The target is a RidA family protein from Pseudomonadota.

Target sequence: MNTRYIEPTANFHRAVVKDSLAFISGLVADDGNASVEIQTDQVLSKLERQLQVIGSGLDDVLSATIFLTDMSKKPAMNEVWRKRFTPDRLPARATIGVSDLDGPYLIEVTAIAVCKGG

Starting nanobody, numbered sequentially along the chain: QVQLVESGGGLVQAGGSLRLACIASGRTSSLSYVAWFRQAPGKEREFVAAIRLKVDIAYYGESVKGRFTISRDNAKNTVYLQMNRLKPEDTAVYFCAALLNIYKNPSKPENYDFWGQGTQVTVSS

Modelled complex:
Amino acid sequence: MNTRYIEPTANFHRAVVKDSLAFISGLVADDGNASVEIQTDQVLSKLERQLQVIGSGLDDVLSATIFLTDMSKKPAMNEVWRKRFTPDRLPARATIGVSDLDGPYLIEVTAIAVCKGG
Amino acid sequence: QVQLVESGGGLVQAGGSLRLACIASGRTSSLSYVAWFRQAPGKEREFVAAIRLKVDIAYYGESVKGRFTISRDNAKNTVYLQMNRLKPEDTAVYFCAALLNIYKNPSKPENYDFWGQGTQVTVSS
Repeated sequence: MNTRYIEPTANFHRAVVKDSLAFISGLVADDGNASVEIQTDQVLSKLERQLQVIGSGLDDVLSATIFLTDMSKKPAMNEVWRKRFTPDRLPARATIGVSDLDGPYLIEVTAIAVCKGG
Repeated sequence: QVQLVESGGGLVQAGGSLRLACIASGRTSSLSYVAWFRQAPGKEREFVAAIRLKVDIAYYGESVKGRFTISRDNAKNTVYLQMNRLKPEDTAVYFCAALLNIYKNPSKPENYDFWGQGTQVTVSS
């Protein structure tokens, strides 16, 4: 069984694909000084772009883990989240409070998705 | 290129409502956001609201949350700003702006690629 390592960085790959499962590295916003709503939308746009590289999309996300530096912002994050996914295809999800995401970032998301061609 | 034309400004009493329209023309299919900014005399341009076009997700400045609503009419290629419960401090020139790059912060005026000429909103006591 072949493993595909997609889009290397210095410390990790943006995605690792084994069989039909894609493991997507954690994503933060492009602008960590933006509101949690904007950061959530940026993160989900980056996730969508990464999934498109492997022939997948947001509807193919099976599981997501969300890290927030301030859990009081979870309702605002959820508003954006619900608009980006098809209601019948919301992924399994955990949301976890953390003390820091390295700098000004408010949210980080990692995901596991089904991909085609695997 | 994209051209933006604002309309709907005017004079209104405090507590009243106005609806601004921004009509986009030209190569609008590449736009990621349309936003409203406002500028009162002697102040910097302030973010009011933005809408992410393909998914209709709206973002608001803190001073207008709950009072203003940004929306879009795809058929008319128009973005609206419904302004309710207006206050004298809402008095400003309101500018429509459009942003190509989806990854830039839509609340920052320096990120915007195209600007309208502005429309005056005056809220009297």

All structures, and the effect of every mutation on binding, were computed rather than measured.

The first mutant carried V55T, in CDR2 of the binder, where the valine had no steady contact with the target. Binding with V55T was predicted to worsen. The mutant could not be placed reliably on the target, and the contacts did not explain why. The starting design remained the parent, the sequence from which further mutants were made.

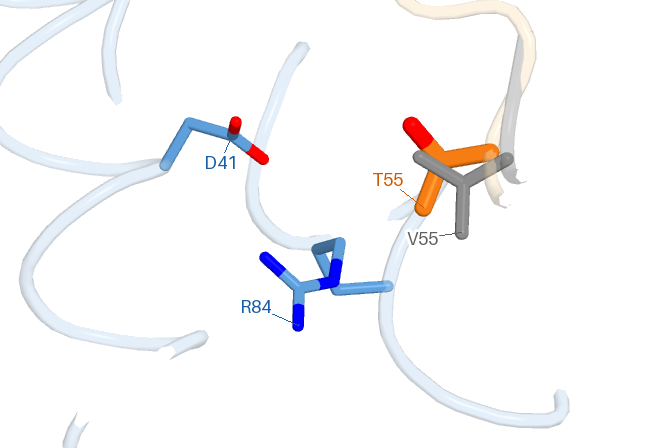
V55T is shown with target D41 and R84, with the old side chain gray, the new one orange and target residues blue. These views use one predicted model apiece and draw its polar contacts as dashes; some don't hold up in repeat predictions, and the text doesn't count them.

P106G replaced a CDR3 proline that rested against target I38. This variant was predicted to bind less tightly than the parent, and its position on the target was uncertain. Glycine probably sacrificed both the nonpolar contact and the stiffness that proline lends a loop. The proline stayed.

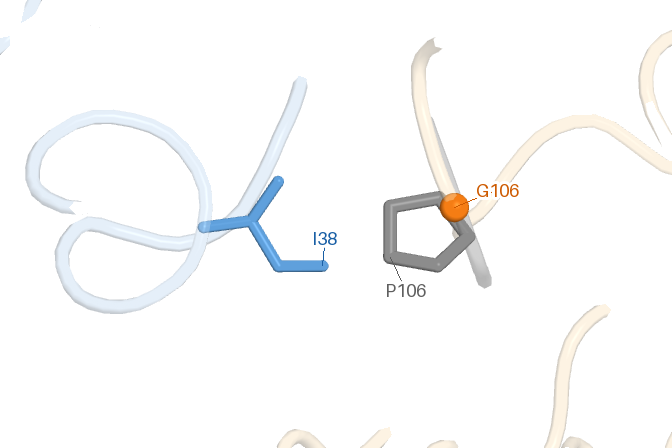
P106G is shown with target I38.

Y103N shortened a CDR3 tyrosine that lay against target D30, S45, K46 and R49, hydrogen-bonding to R49 and, through a backbone bond, to Q42. Compared with the parent, it produced looser predicted binding and was discarded. No dependable arrangement emerged, perhaps because a small amide could not cover the surface spanned by the aromatic ring.

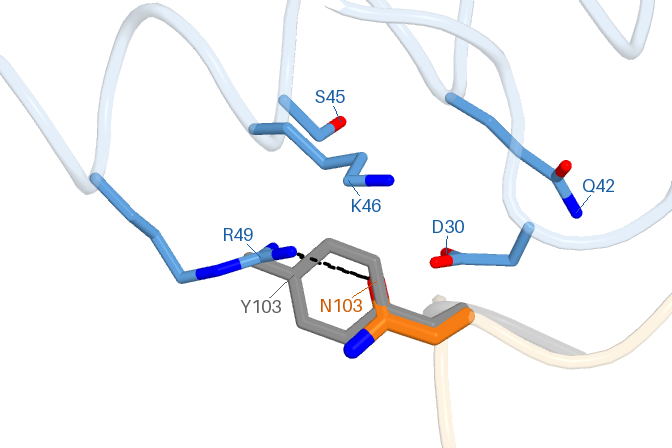
Y103N is shown with target D30, Q42, S45, K46 and R49.

R52H altered CDR2. The arginine lay against target D41, formed a salt bridge with it and hydrogen-bonded to target S45, but also sat near the like charge of target R84. Binding with R52H was predicted to weaken, so the parent was retained. The complex was poorly defined; a rigid imidazole may have been unable to present its polar atoms suitably to D41.

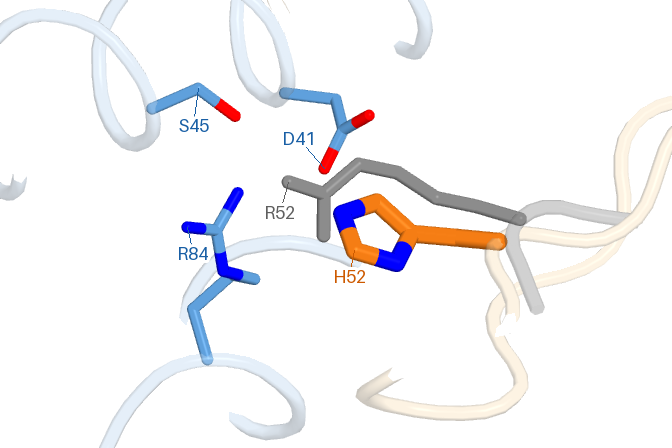
R52H is shown with target D41, S45 and R84.

N105K replaced a CDR3 asparagine that hydrogen-bonded to target D31 and touched both D31 and A34 in a target loop. The variant was predicted to bind less tightly than the parent and was dropped. It had no trustworthy placement. Although lysine would complement the charge of D31, it may have been too long for a site occupied by a short amide.

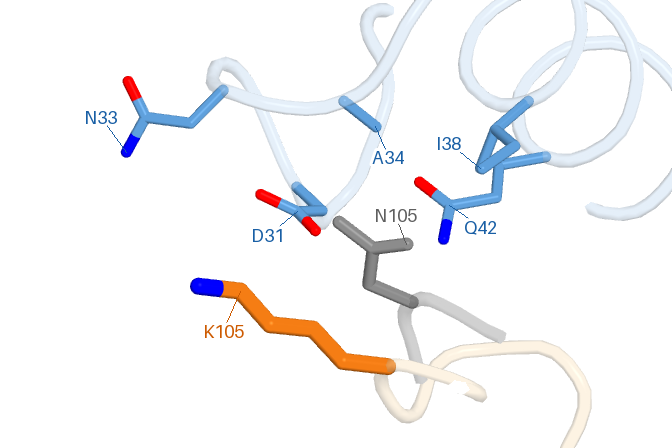
N105K is shown with target D31, N33, A34, I38 and Q42.

Y59W enlarged a CDR2 tyrosine that lay along E37, I38 and D41 of a target helix and hydrogen-bonded to D41. Relative to the parent, it gave looser predicted binding and was not kept. The mutant's orientation was uncertain, possibly because the larger indole fitted poorly against the helix.

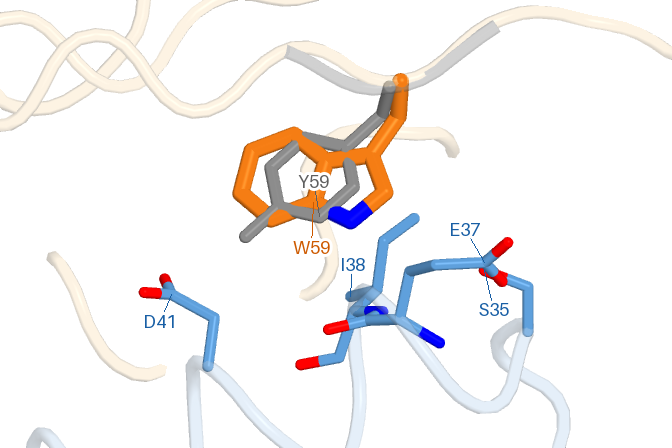
Y59W is shown with target S35, E37, I38 and D41.

The next mutant combined Y59H, at that same tyrosine, with I102N, at a CDR3 isoleucine that only grazed target S45. Binding with the pair was predicted to worsen, and neither was retained. No reliable complex was obtained. Both mutations made their sites more polar, which may have weakened packing, but their effects could not be separated.

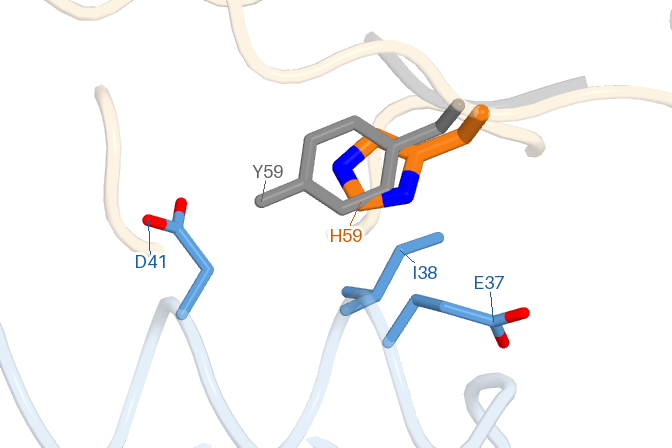
Y59H is shown with target E37, I38 and D41.

Y59F removed only the hydroxyl from the binder tyrosine that touched target E37, I38 and D41 and hydrogen-bonded to D41. This variant was predicted to bind more tightly than the parent and became the new parent. The phenyl ring kept the packing against the helix without the hydrogen bond. The site thus appeared to favor a nonpolar ring of this size. A hydroxyl must shed water to enter an interface, and its hydrogen bond may not have repaid that cost.

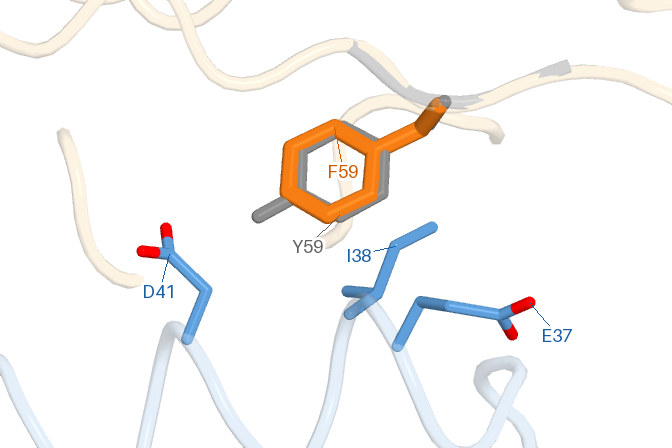
Y59F is shown with target E37, I38 and D41.

Y103Q and P106I were made together in CDR3. In the parent, the tyrosine touched target D30, S45, K46 and R49 and had a backbone hydrogen bond with Q42, while the proline met target I38. The pair produced much looser predicted binding than the parent and was rejected. The mutant could not be positioned with confidence. Losing the aromatic surface, the proline's constraint or both could have been responsible, in keeping with the earlier single mutants at these sites.

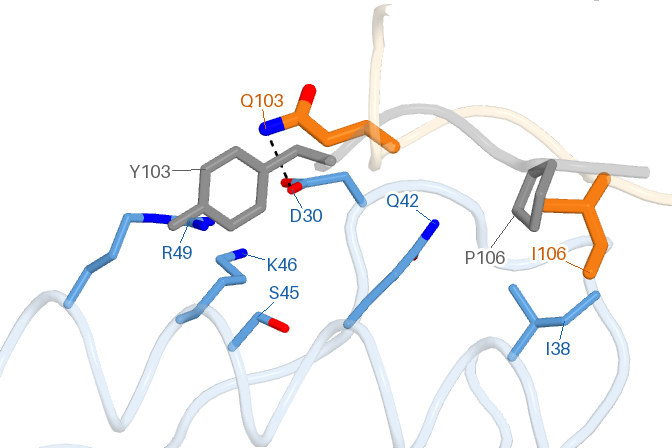
Y103Q and P106I are shown with target D30, I38, Q42, S45, K46 and R49.

Another double mutant paired K54D, at a CDR2 lysine with no steady target contact, with I102L, at the CDR3 isoleucine that brushed target S45. Binding with these mutations was predicted to improve, and both entered the parent. Neither new residue made a steady contact, and binder Y103 lost its contact with target K46. The contacts therefore did not explain the gain. Altered charge or loop shape might have contributed, but neither mutation could be credited alone.

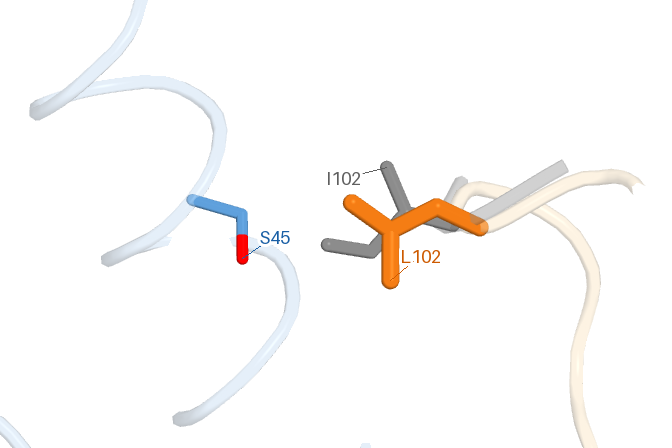
I102L is shown with target S45.

Y33L replaced a CDR1 tyrosine that had hydrogen-bonded to target D41 in the starting design but touched it only lightly in the current parent. The variant was predicted to bind far less tightly than the parent, and the tyrosine was kept. No well-defined complex emerged. So slight a contact hardly accounted for the loss; the ring may also have supported the neighboring binder loops.

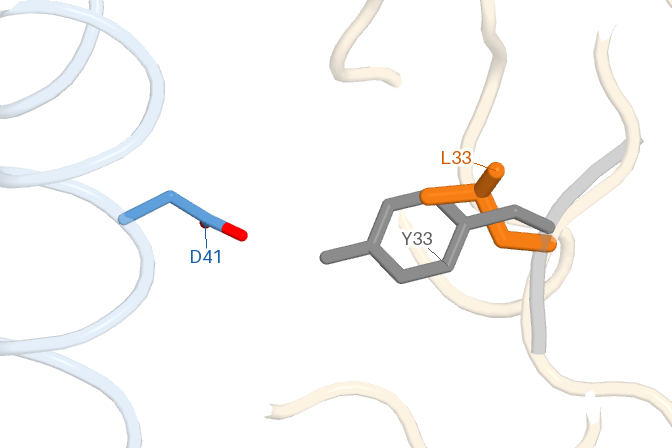
Y33L is shown with target D41.

R52K conserved the positive charge of the binder arginine, which still formed a salt bridge with target D41, hydrogen-bonded to S45 and lay near R84. Compared with the parent, it produced much looser predicted binding and was discarded. Lysine kept the salt bridge and hydrogen bond, rested against D41 and remained close to the like charge of R84. These similar contacts did not explain the large drop, and showed that keeping a salt bridge did not guarantee an equivalent prediction.

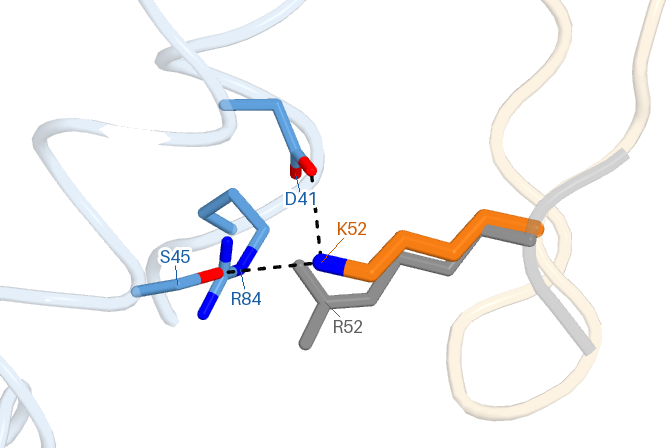
R52K is shown with target D41, S45 and R84.

R52Y was then combined with F59Y, changing both the arginine paired with target D41 and S45 and the phenylalanine lying along target E37, I38 and D41. Binding with the pair was predicted to worsen greatly, leaving the parent unchanged. The mutant had no credible placement. Two phenolic side chains may have crowded D41, although this mutant could not apportion the loss.

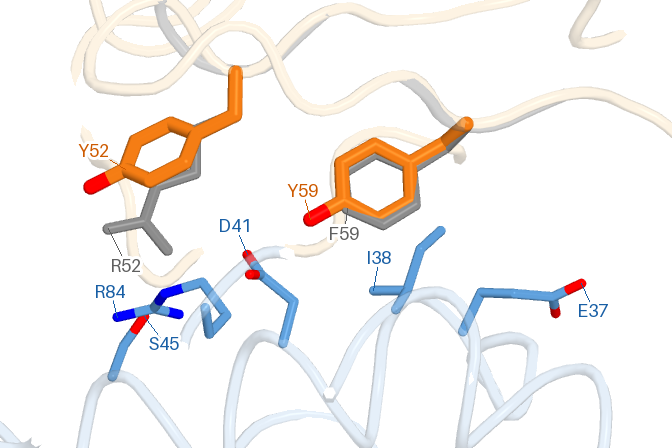
R52Y and F59Y are shown laid onto the parent's pose, with target E37, I38, D41, S45 and R84.

F59Y was next made alone, returning a hydroxyl to the binder ring that contacted target E37, I38 and D41. The variant was predicted to bind far less tightly than the parent and was not kept. Tyrosine preserved the packing and regained the hydrogen bond to D41. This supported the inference that the hydroxyl cost more than its bond provided, and this mutation alone could have sufficed for the preceding double mutant's decline.

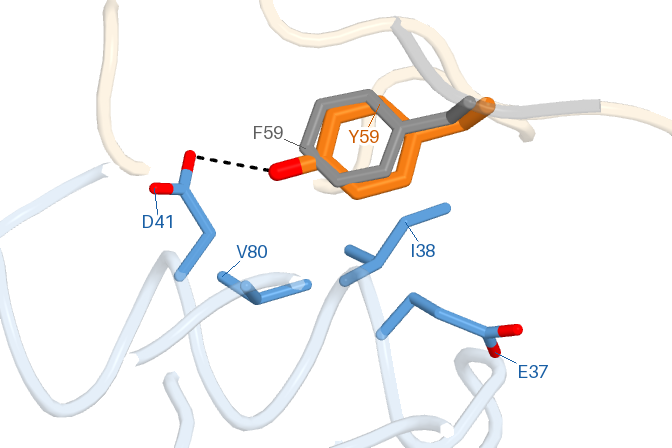
F59Y is shown with target E37, I38, D41 and V80.

R52Y was also paired with S107W. The CDR2 arginine engaged target D41 and S45, whereas the CDR3 serine made only glancing contact with target I38. Against the parent, the pair gave much looser predicted binding and was dropped. Its position on the target was unresolved. Either bulky ring might have obstructed the fit, and neither was tested alone.

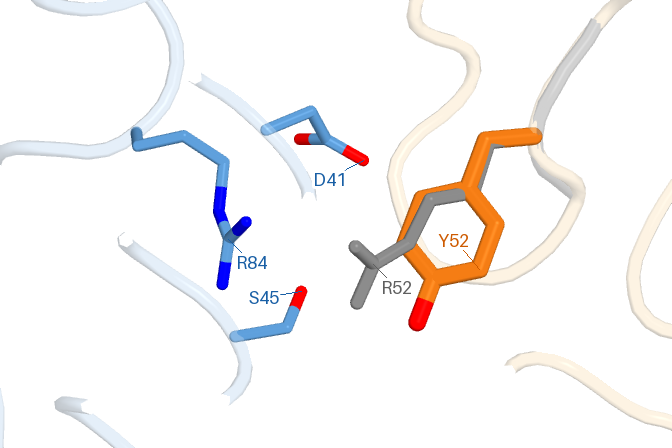
R52Y is shown laid onto the parent's pose, with target D41, S45 and R84.

R52N put a short, neutral amide in place of the binder arginine that bridged to target D41, hydrogen-bonded to S45 and lay near R84. Binding with R52N was predicted to improve greatly, and this mutant became the parent. Asparagine hydrogen-bonded to D41, giving up the salt bridge and the bond to S45. Elsewhere, binder Y33 and the backbone of binder L102 gained hydrogen bonds to target Q42, while binder Y103 regained target K46 and lost R49. Relief of repulsion from R84 probably helped, but histidine and tyrosine also lack a firm positive charge and had brought no gain. The amide's compact shape may therefore have mattered too, letting the binder settle toward Q42.

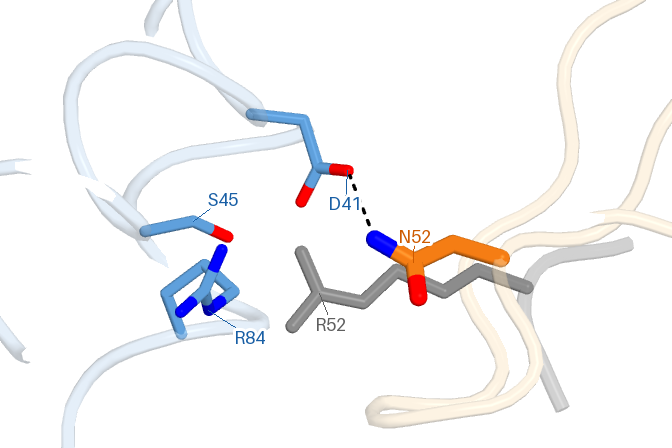
R52N is shown with target D41, S45 and R84.

F59Y was made again in this new parent, at the binder phenylalanine resting on target E37, I38 and D41. The variant was predicted to bind far less tightly than the parent and was rejected. This time it could not be placed reliably. The apparent preference for a ring without a hydroxyl thus held with either arginine or asparagine at binder position 52.

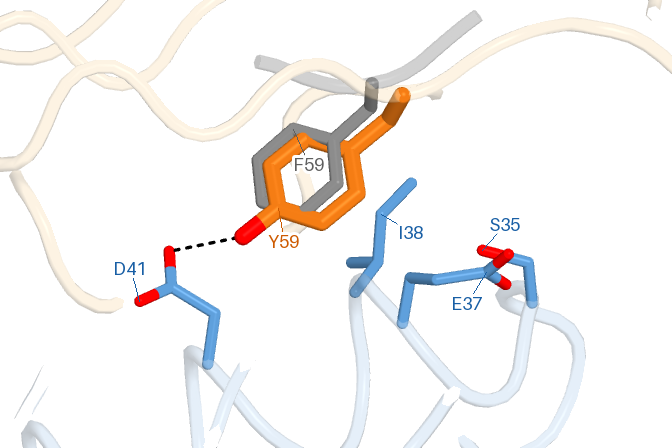
F59Y is shown with target S35, E37, I38 and D41.

S107R lengthened the CDR3 serine that skimmed target I38. Compared with the parent, it produced much looser predicted binding, and the serine was retained. No dependable complex emerged. A long, charged side chain may have been difficult to accommodate beside the nonpolar I38, and the earlier mutant containing tryptophan here was also consistent with limited room.

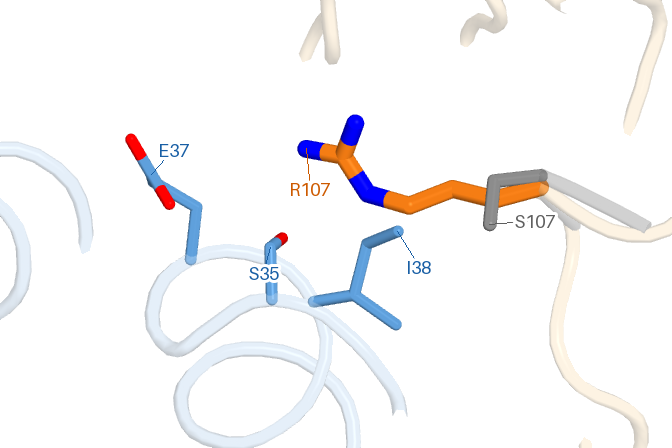
S107R is shown laid onto the parent's pose, with target S35, E37 and I38.

The best design overall carried R52N, K54D, Y59F and I102L. It was predicted to bind far more tightly than the starting nanobody, with a confidently modelled interface.

Final sequence: QVQLVESGGGLVQAGGSLRLACIASGRTSSLSYVAWFRQAPGKEREFVAAINLDVDIAFYGESVKGRFTISRDNAKNTVYLQMNRLKPEDTAVYFCAALLNLYKNPSKPENYDFWGQGTQVTVSS

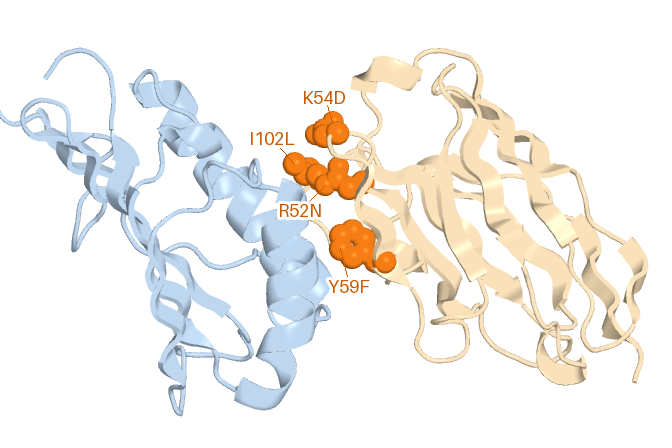
The final complex is shown with the target pale blue, the binder pale orange and the side chains that differ from the start as orange spheres.

The predictions favored a binder built around the target helix bearing E37, I38, D41 and Q42. Binder position 59 called for a plain phenyl ring against E37, I38 and D41, and position 52 for a small, neutral amide hydrogen-bonding to D41. Target Q42 made hydrogen bonds with binder Y33 and backbone hydrogen bonds with binder L102 and K104. In CDR3, the predictions favored keeping aromatic Y103 against target K46, the short amide of N105 beside target D31 and A34, and rigid P106 against target I38. Binder V55 lay against target R84 and binder I57 against K83 and R84, while binder K65 and K108 formed salt bridges with target E37 and D31, respectively. Of these last binder residues only V55 was varied, and valine was preferred to threonine.

The predictions argued against a hydroxyl or a larger ring at binder position 59, positive or aromatic side chains at 52, lysine at 105 and bulk at 107, and against giving up the tyrosines at 33 and 103 or the proline at 106. Around target D41 in particular, they favored compact, uncharged side chains over an additional salt bridge or hydrogen bond.